Target, an efflux RND transporter periplasmic adaptor subunit from *Mesorhizobium escarrei* (possibly one domain of it): SEVGFEVGGRIISRDVDIGAVVKKGQKLAELSAVDYRNKVTAAQADLTATKATLVQVVAQEDRFRVLLGKGFATRSQYDEALKSLQSAQAAVQAAEANLRIVENQLGYTQLLAPDDGIVTAAGADPGQVVAAGQMVVEISRNDA

Starting design, a 63-residue minibinder: MSKKEKEKIEKEIAEVRKQLSKLEKALAKAAASPDKDNTKEIFKLVKEILKLKKKLDKLIEKL

Predicted complex (target, then binder):
Amino acid sequence: SEVGFEVGGRIISRDVDIGAVVKKGQKLAELSAVDYRNKVTAAQADLTATKATLVQVVAQEDRFRVLLGKGFATRSQYDEALKSLQSAQAAVQAAEANLRIVENQLGYTQLLAPDDGIVTAAGADPGQVVAAGQMVVEISRNDA
Amino acid sequence: MSKKEKEKIEKEIAEVRKQLSKLEKALAKAAASPDKDNTKEIFKLVKEILKLKKKLDKLIEKL
């Protein structure tokens, strides 16, 4: 079967060549991870920022709750504070989901053998830029 | 409303405020944590904080 990376990038190593015997889970090749690590760092910062905003909005909800009780804010203004809190919670969830997506992309920079087998072809070399799904090695399974 | 009933309500208010302070500190700690997987904990704390704030409002209205 043809084996390639799930994401694109520049190959920095290919650890196997034609004739190599490989085991399931063995690293076959690796893409440059620099850009993917930067995306993870940015997503982590975004998640941190959304959590900080949520804390701020919870405090703001408390302020409008007190003002409403004193007659210095309307029910409509307080309801807007509650909506802002719901929006901040949604933003945390979105940032967390995005972080998981970019973490998966970083993980895909390592090409792992899907099964035991023998390498029968090599289609891409270190230094080469490949697209997602582009064949890097071909593996013949041990089952015939 | 009797003096005894007012004192009971005021004691409940003080207890709820103490609980709120603890939860707000926990929320701030969780939000500042490097733990990437604590969103459910954060949302649970927010829900509990809002529940206690509504209880506090009802107690204050009795005074």

Structures and outcomes alike are computed here: each trial reports how binding is predicted to change, not a change anyone has measured. Whether any of these designs really binds is unknown.

The site lies on helices of the target. Nonpolar side chains (L47, L54, V55, V58, L82, L85, V92, L99) sit among charged ones (K51, E61, D62, R65, E96, R100, E103) and the glutamines Q44, Q89 and Q93. The binder meets it with two helices and the loop between them. In the starting model, binder F43 rests against the target's L54, Q89, V92 and Q93, while binder L27 and V46 reach V58. Binder K53 pairs with the target's E61 and D62, binder D57 pairs with R65, and the loop gathers around K51.

Each trial is compared with the parent sequence, meaning the best design so far.

## Trial 1: S33E

The substitution S33E falls in the binder's loop. It clearly underperforms the parent sequence in silico, so the starting design remains the parent. S33 has no steady contact with the target, and E33 only grazes the target's K51. Elsewhere, binder K36 loses its contact with Q44. The new acid has the right charge for K51 but seems to come too loosely to it to repay a disturbed loop.

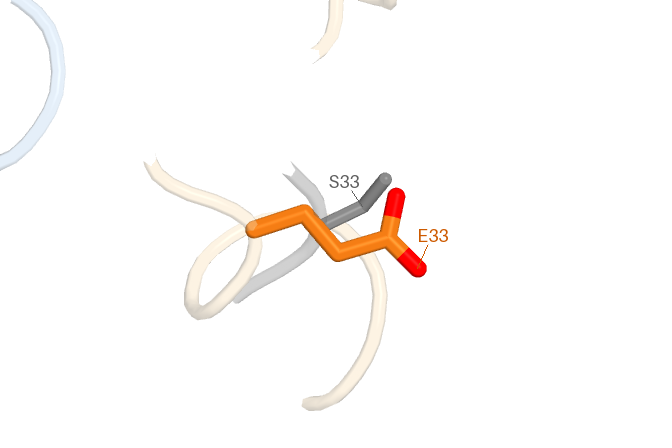
S33E in close-up, old side chain gray and new one orange, with no target residue (these would be blue) close enough to be drawn. In every panel, a dashed line is a polar contact in that particular model; the description keeps to bonds found in a majority of the models.

## Trial 2: A28K

A28K lies on the binder's first helix. By the model, the variant is about as likely to bind as the parent sequence, which stays in place. A28 just brushes the target's V55, whereas K28 lies against it properly. The extra contact brings no predicted gain, perhaps because valine offers nothing for lysine's charge to pair with.

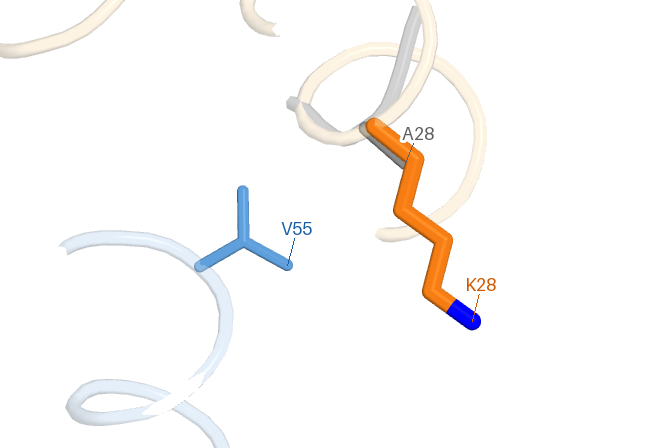
A28K beside the target's V55.

## Trial 3: F43L and K53A

Two substitutions on the second helix are made together, F43L and K53A. The pair is strongly disfavored by the calculation, and the parent sequence is kept. In the parent, F43 covers L54, Q89, V92 and Q93 of the target. K53 pairs with E61 and D62, hydrogen-bonds to the backbone of V58 and lies along D62 and R65. The variant has no reliably predicted placement, so its new contacts cannot be read. Alanine can't replace lysine's charge, which probably matters next to two acids, but the trial does not separate the two changes.

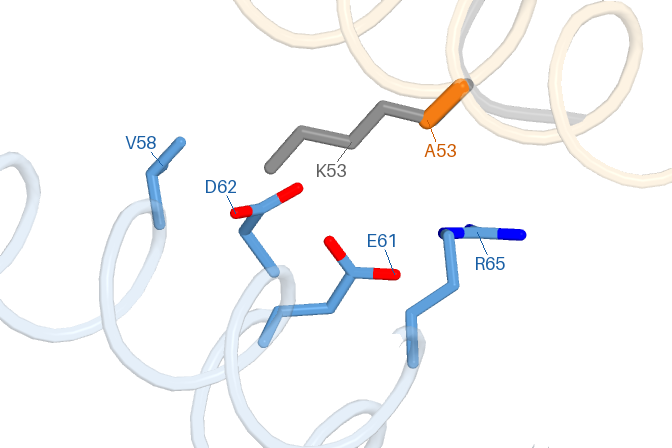
K53A laid onto the earlier design's pose, near the target's V58, E61, D62 and R65.

## Trial 4: F43M

F43M changes the same phenylalanine alone. In silico it performs on a par with the parent sequence, which is not replaced. M43 keeps the contacts with the target's Q89, V92 and Q93 but gives up L54, while binder V46 gains a contact with Q89. Methionine is also long and nonpolar, which may be why it serves about as well here.

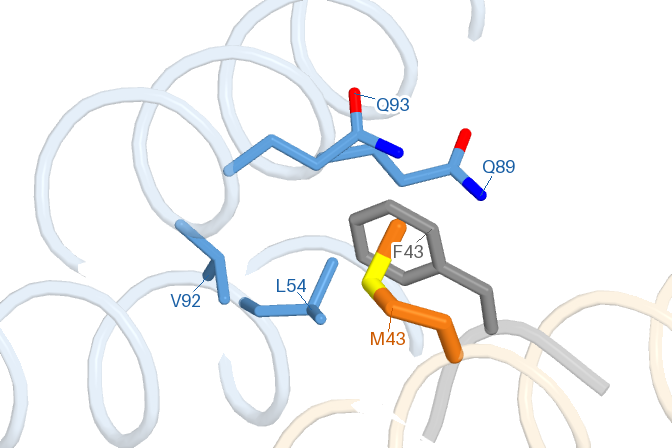
F43M among the target's L54, Q89, V92 and Q93.

## Trial 5: L27S and D57Y

L27S on the first helix is combined with D57Y on the second. The variant is far less likely to bind, by the model, and the parent sequence stands. L27 sits against the target's V58, and D57 forms a salt bridge with R65. With both replaced, the prediction no longer settles on a dependable pose. Serine is small and polar where the valine favors a nonpolar partner, and tyrosine has no charge to offer R65. Either loss could contribute, and nothing here tells them apart.

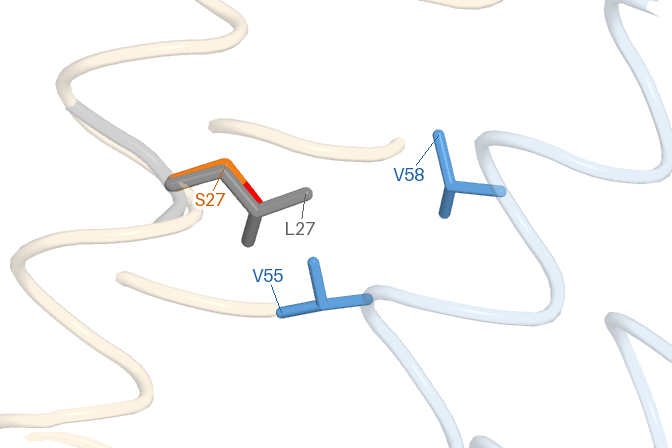
L27S laid onto the earlier design's pose, near the target's V55 and V58.

## Trial 6: L50R and D57A

L50R and D57A are both on the second helix. Together they clearly outperform the parent sequence in silico, and the double variant becomes the new parent. L50 touches only the target's L85; R50 keeps that contact and adds a salt bridge with E61. A57 gives up the salt bridge with R65 and merely skims it. Around them, binder L27 moves from V58 to V55, the backbone of S33 bonds to K51, and K36 trades Q44 for E103, while T39 loses E96. The new charge pair with E61 is a plausible source of the gain, though the two substitutions are not tested apart.

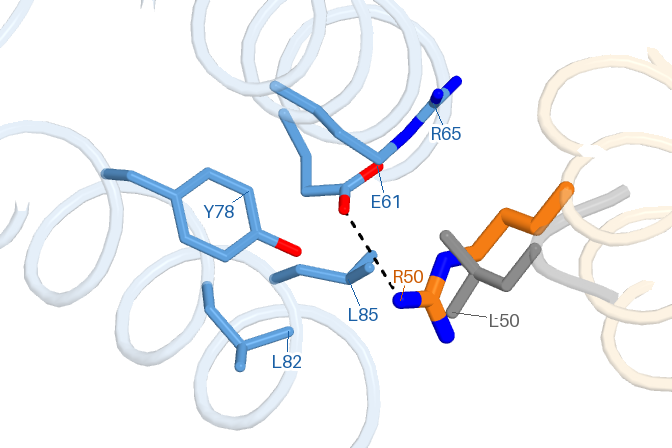
L50R near the target's E61, R65, Y78, L82 and L85.

## Trial 7: K36Y and R50V

K36Y in the loop joins R50V on the second helix. The calculation heavily disfavors the combination, so the parent sequence from trial 6 is retained. K36 has a salt bridge with the target's E103 and lies over L99; Y36 turns to Q44, L47 and L99. R50 pairs with E61, while V50 scarcely reaches L85. The whole pose shifts, costing the S33 backbone bond to K51 and binder K54's contact with R65, though T39 regains E96. Two positive charges facing acids are gone, which likely hurts, but their shares are unknown.

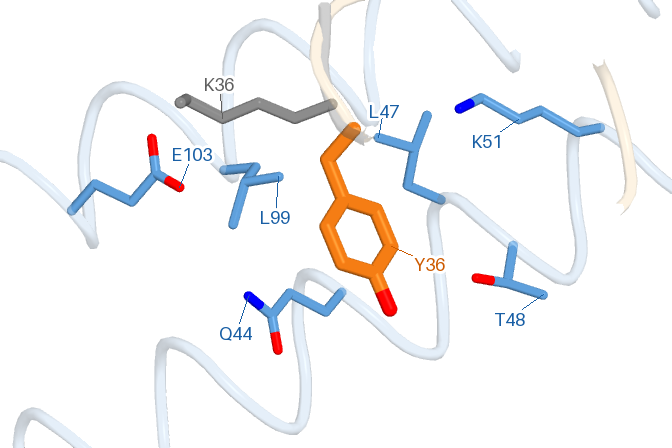
K36Y near the target's Q44, L47, T48, K51, L99 and E103.

## Trial 8: E24Q and I42L

E24Q on the first helix is made with I42L on the second. The pair is more likely to bind than the parent sequence, by the model, with a plain margin, and it is carried forward. Residue 24 has no steady contact with the target before or after. At 42, isoleucine touches only K51, while leucine reaches K51, L54 and V92. Binder T39 loses V92, and K36 now sits near the like-charged R100. Leucine's wider nonpolar contact may account for the gain, but E24Q cannot be ruled out as a contributor.

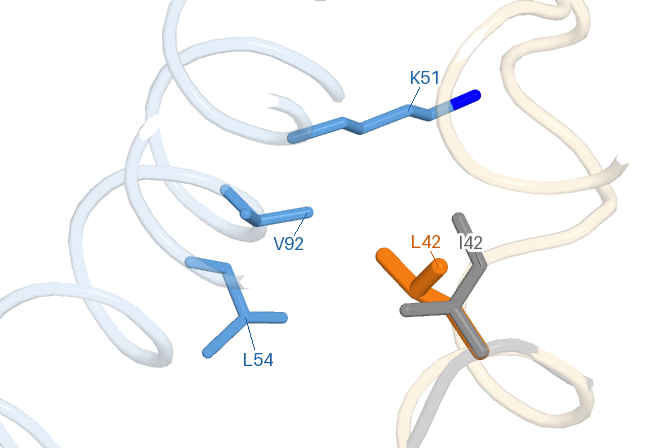
I42L with the target's K51, L54 and V92.

## Trial 9: R17M and I60F

R17M on the first helix is paired with I60F near the end of the second. This variant falls far behind the parent sequence in silico and is not kept. Neither position holds a steady contact with the target, before or after, so the interface does not explain the drop. It could lie in the binder's own fold, but the contacts cannot show that.

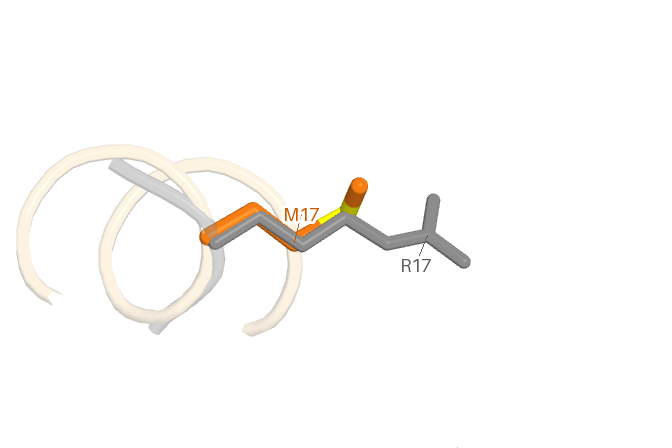
R17M, with no target residue close enough to be drawn.

## Trial 10: F43L

Here F43L is tested by itself. It is disfavored by the calculation, by a plain margin, and the parent sequence holds. F43 spans the target's L54, Q89, V92 and Q93, and L43 retains only the two glutamines. Binder T39 picks up V92 and Q93, but K36 loses R100. Leucine is smaller than phenylalanine and probably leaves part of this patch uncovered.

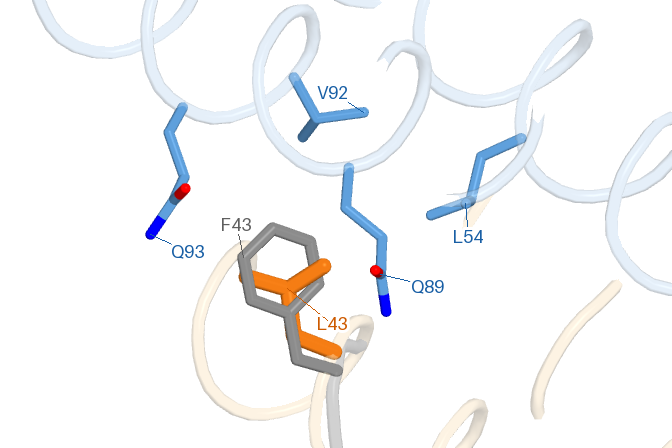
F43L among the target's L54, Q89, V92 and Q93.

## Trial 11: L27M and R50Y

L27M and R50Y change one residue on each helix. By the model, the result is much less likely to bind than the parent sequence, which remains. L27 rests on the target's V55, and R50 combines its salt bridge to E61 with contact on L85. The variant yields no trustworthy pose. Tyrosine cannot supply arginine's charge to E61, a likely part of the problem, though L27M may add to it.

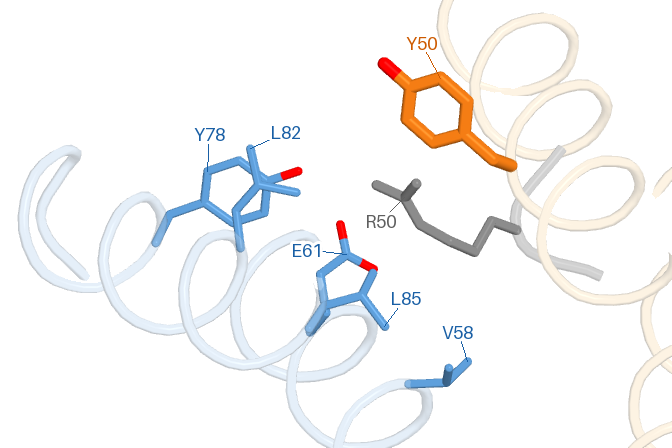
R50Y near the target's V58, E61, Y78, L82 and L85.

## Trial 12: D35N

D35N is a single loop substitution. It neither gains nor loses against the parent sequence in silico, and the parent is unchanged. D35 holds the target's K51 through its backbone, and N35 does the same. Because that bond does not use the side chain, losing the acid's charge seems to matter little.

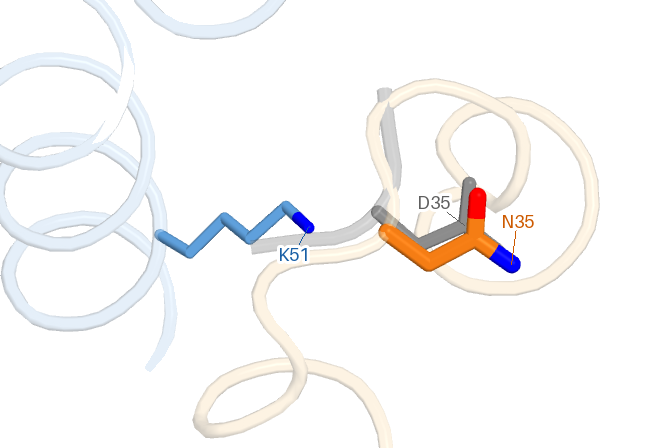
D35N beside the target's K51.

## Trial 13: T39V

T39V sits at the start of the second helix. It is favored by the calculation, plainly so, and becomes the parent sequence. T39 hydrogen-bonds to the target's E96. V39 gives that up and lies against V92 and E96 instead, while binder L42 lets go of V92. A nonpolar side chain beside V92 appears to be worth more here than the hydrogen bond.

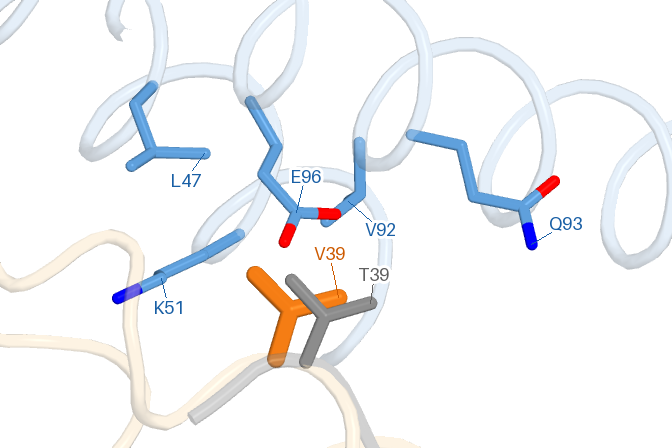
T39V near the target's L47, K51, V92, Q93 and E96.

## Trial 14: F43L and L56R

F43L returns alongside L56R, also on the second helix. The pair clearly underperforms the parent sequence in silico and is dropped. L43 again keeps Q89 and Q93 but loses the target's L54 and V92. L56 has no steady contact, and R56 comes only loosely near D62. Binder P34 also loses Q44. The smaller side chain at 43 probably costs nonpolar contact, as when tested alone; the effect of L56R is not isolated.

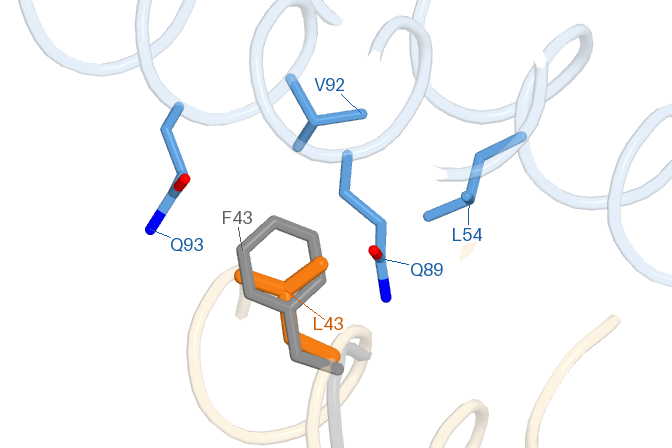
F43L among the target's L54, Q89, V92 and Q93.

## Trial 15: K53G and L56R

K53G and L56R are introduced together on the second helix. The model rates the variant far less likely to bind, and the parent sequence is kept. K53 forms a salt bridge with the target's D62, while L56 makes no steady contact. No pose for the variant can be relied on. Glycine has no side chain to answer D62, which may weigh heavily, but the pair leaves the blame shared.

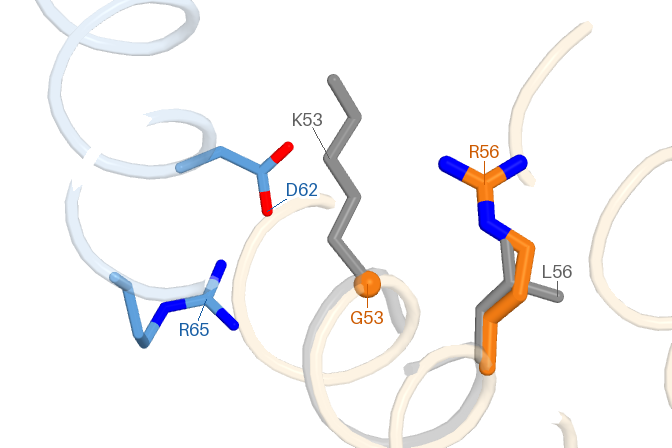
K53G and L56R laid onto the earlier design's pose, near the target's D62 and R65.

## Trial 16: K36E and K53R

K36E in the loop is combined with K53R on the second helix. The calculation disfavors the pair by a large margin, and the parent sequence stands. K36 pairs with the target's E103 and also touches L99 and R100; K53 pairs with D62. The variant's placement is too uncertain to read. Glutamate would set a negative charge near E103, a likely fault, whereas arginine keeps lysine's charge at 53. Still, the trial cannot clear K53R.

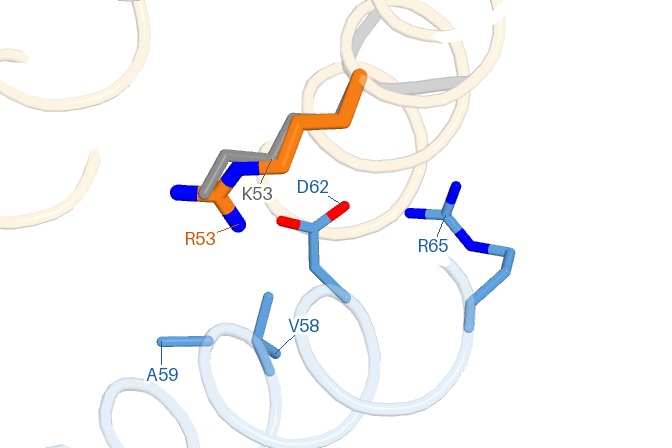
K53R laid onto the earlier design's pose, near the target's V58, A59, D62 and R65.

## The overall best

The best design is the parent sequence set in trial 13, carrying E24Q, I42L, T39V, L50R and D57A. It far outperforms the starting design in silico, and its interface is predicted with confidence.

Best design: MSKKEKEKIEKEIAEVRKQLSKLQKALAKAAASPDKDNVKELFKLVKEIRKLKKKLAKLIEKL

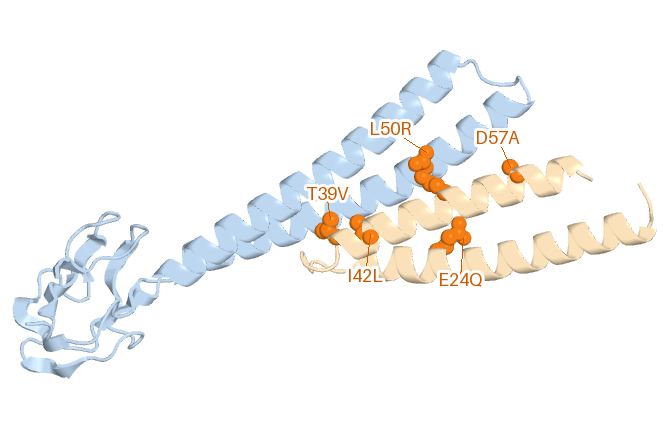
The whole complex, target pale blue and binder pale orange, with side chains that differ from the start as orange spheres.

## What this target wants from a binder

The predictions favor a nonpolar core flanked by positive charges. At binder position 43, a large nonpolar side chain suits L54, Q89, V92 and Q93 of the target: phenylalanine and methionine come out level, while leucine alone loses ground. Valine at 39 is favored beside V92, and leucine at 42 looks useful over K51 and L54, though it arrived with E24Q. Leucine at 27 is best kept against V55, since both variants that change it fare far worse, each with a second substitution.

Positive side chains suit the target's acids: arginine at 50 for E61, lysine at 53 for D62, lysine at 36 for E103. Every variant that removes one of these charges is heavily disfavored, but always in a pair, so the cost of each is unsettled. Even K53R, which keeps the charge, is untested alone.

In the loop, backbone bonds to the target's K51 recur, and position 35 tolerates asparagine. Glutamate at 33 is better avoided, and lysine at 28 adds nothing. Caution also applies away from the interface: R17M with I60F is costly without touching the target, and L56R appears only in variants that lose.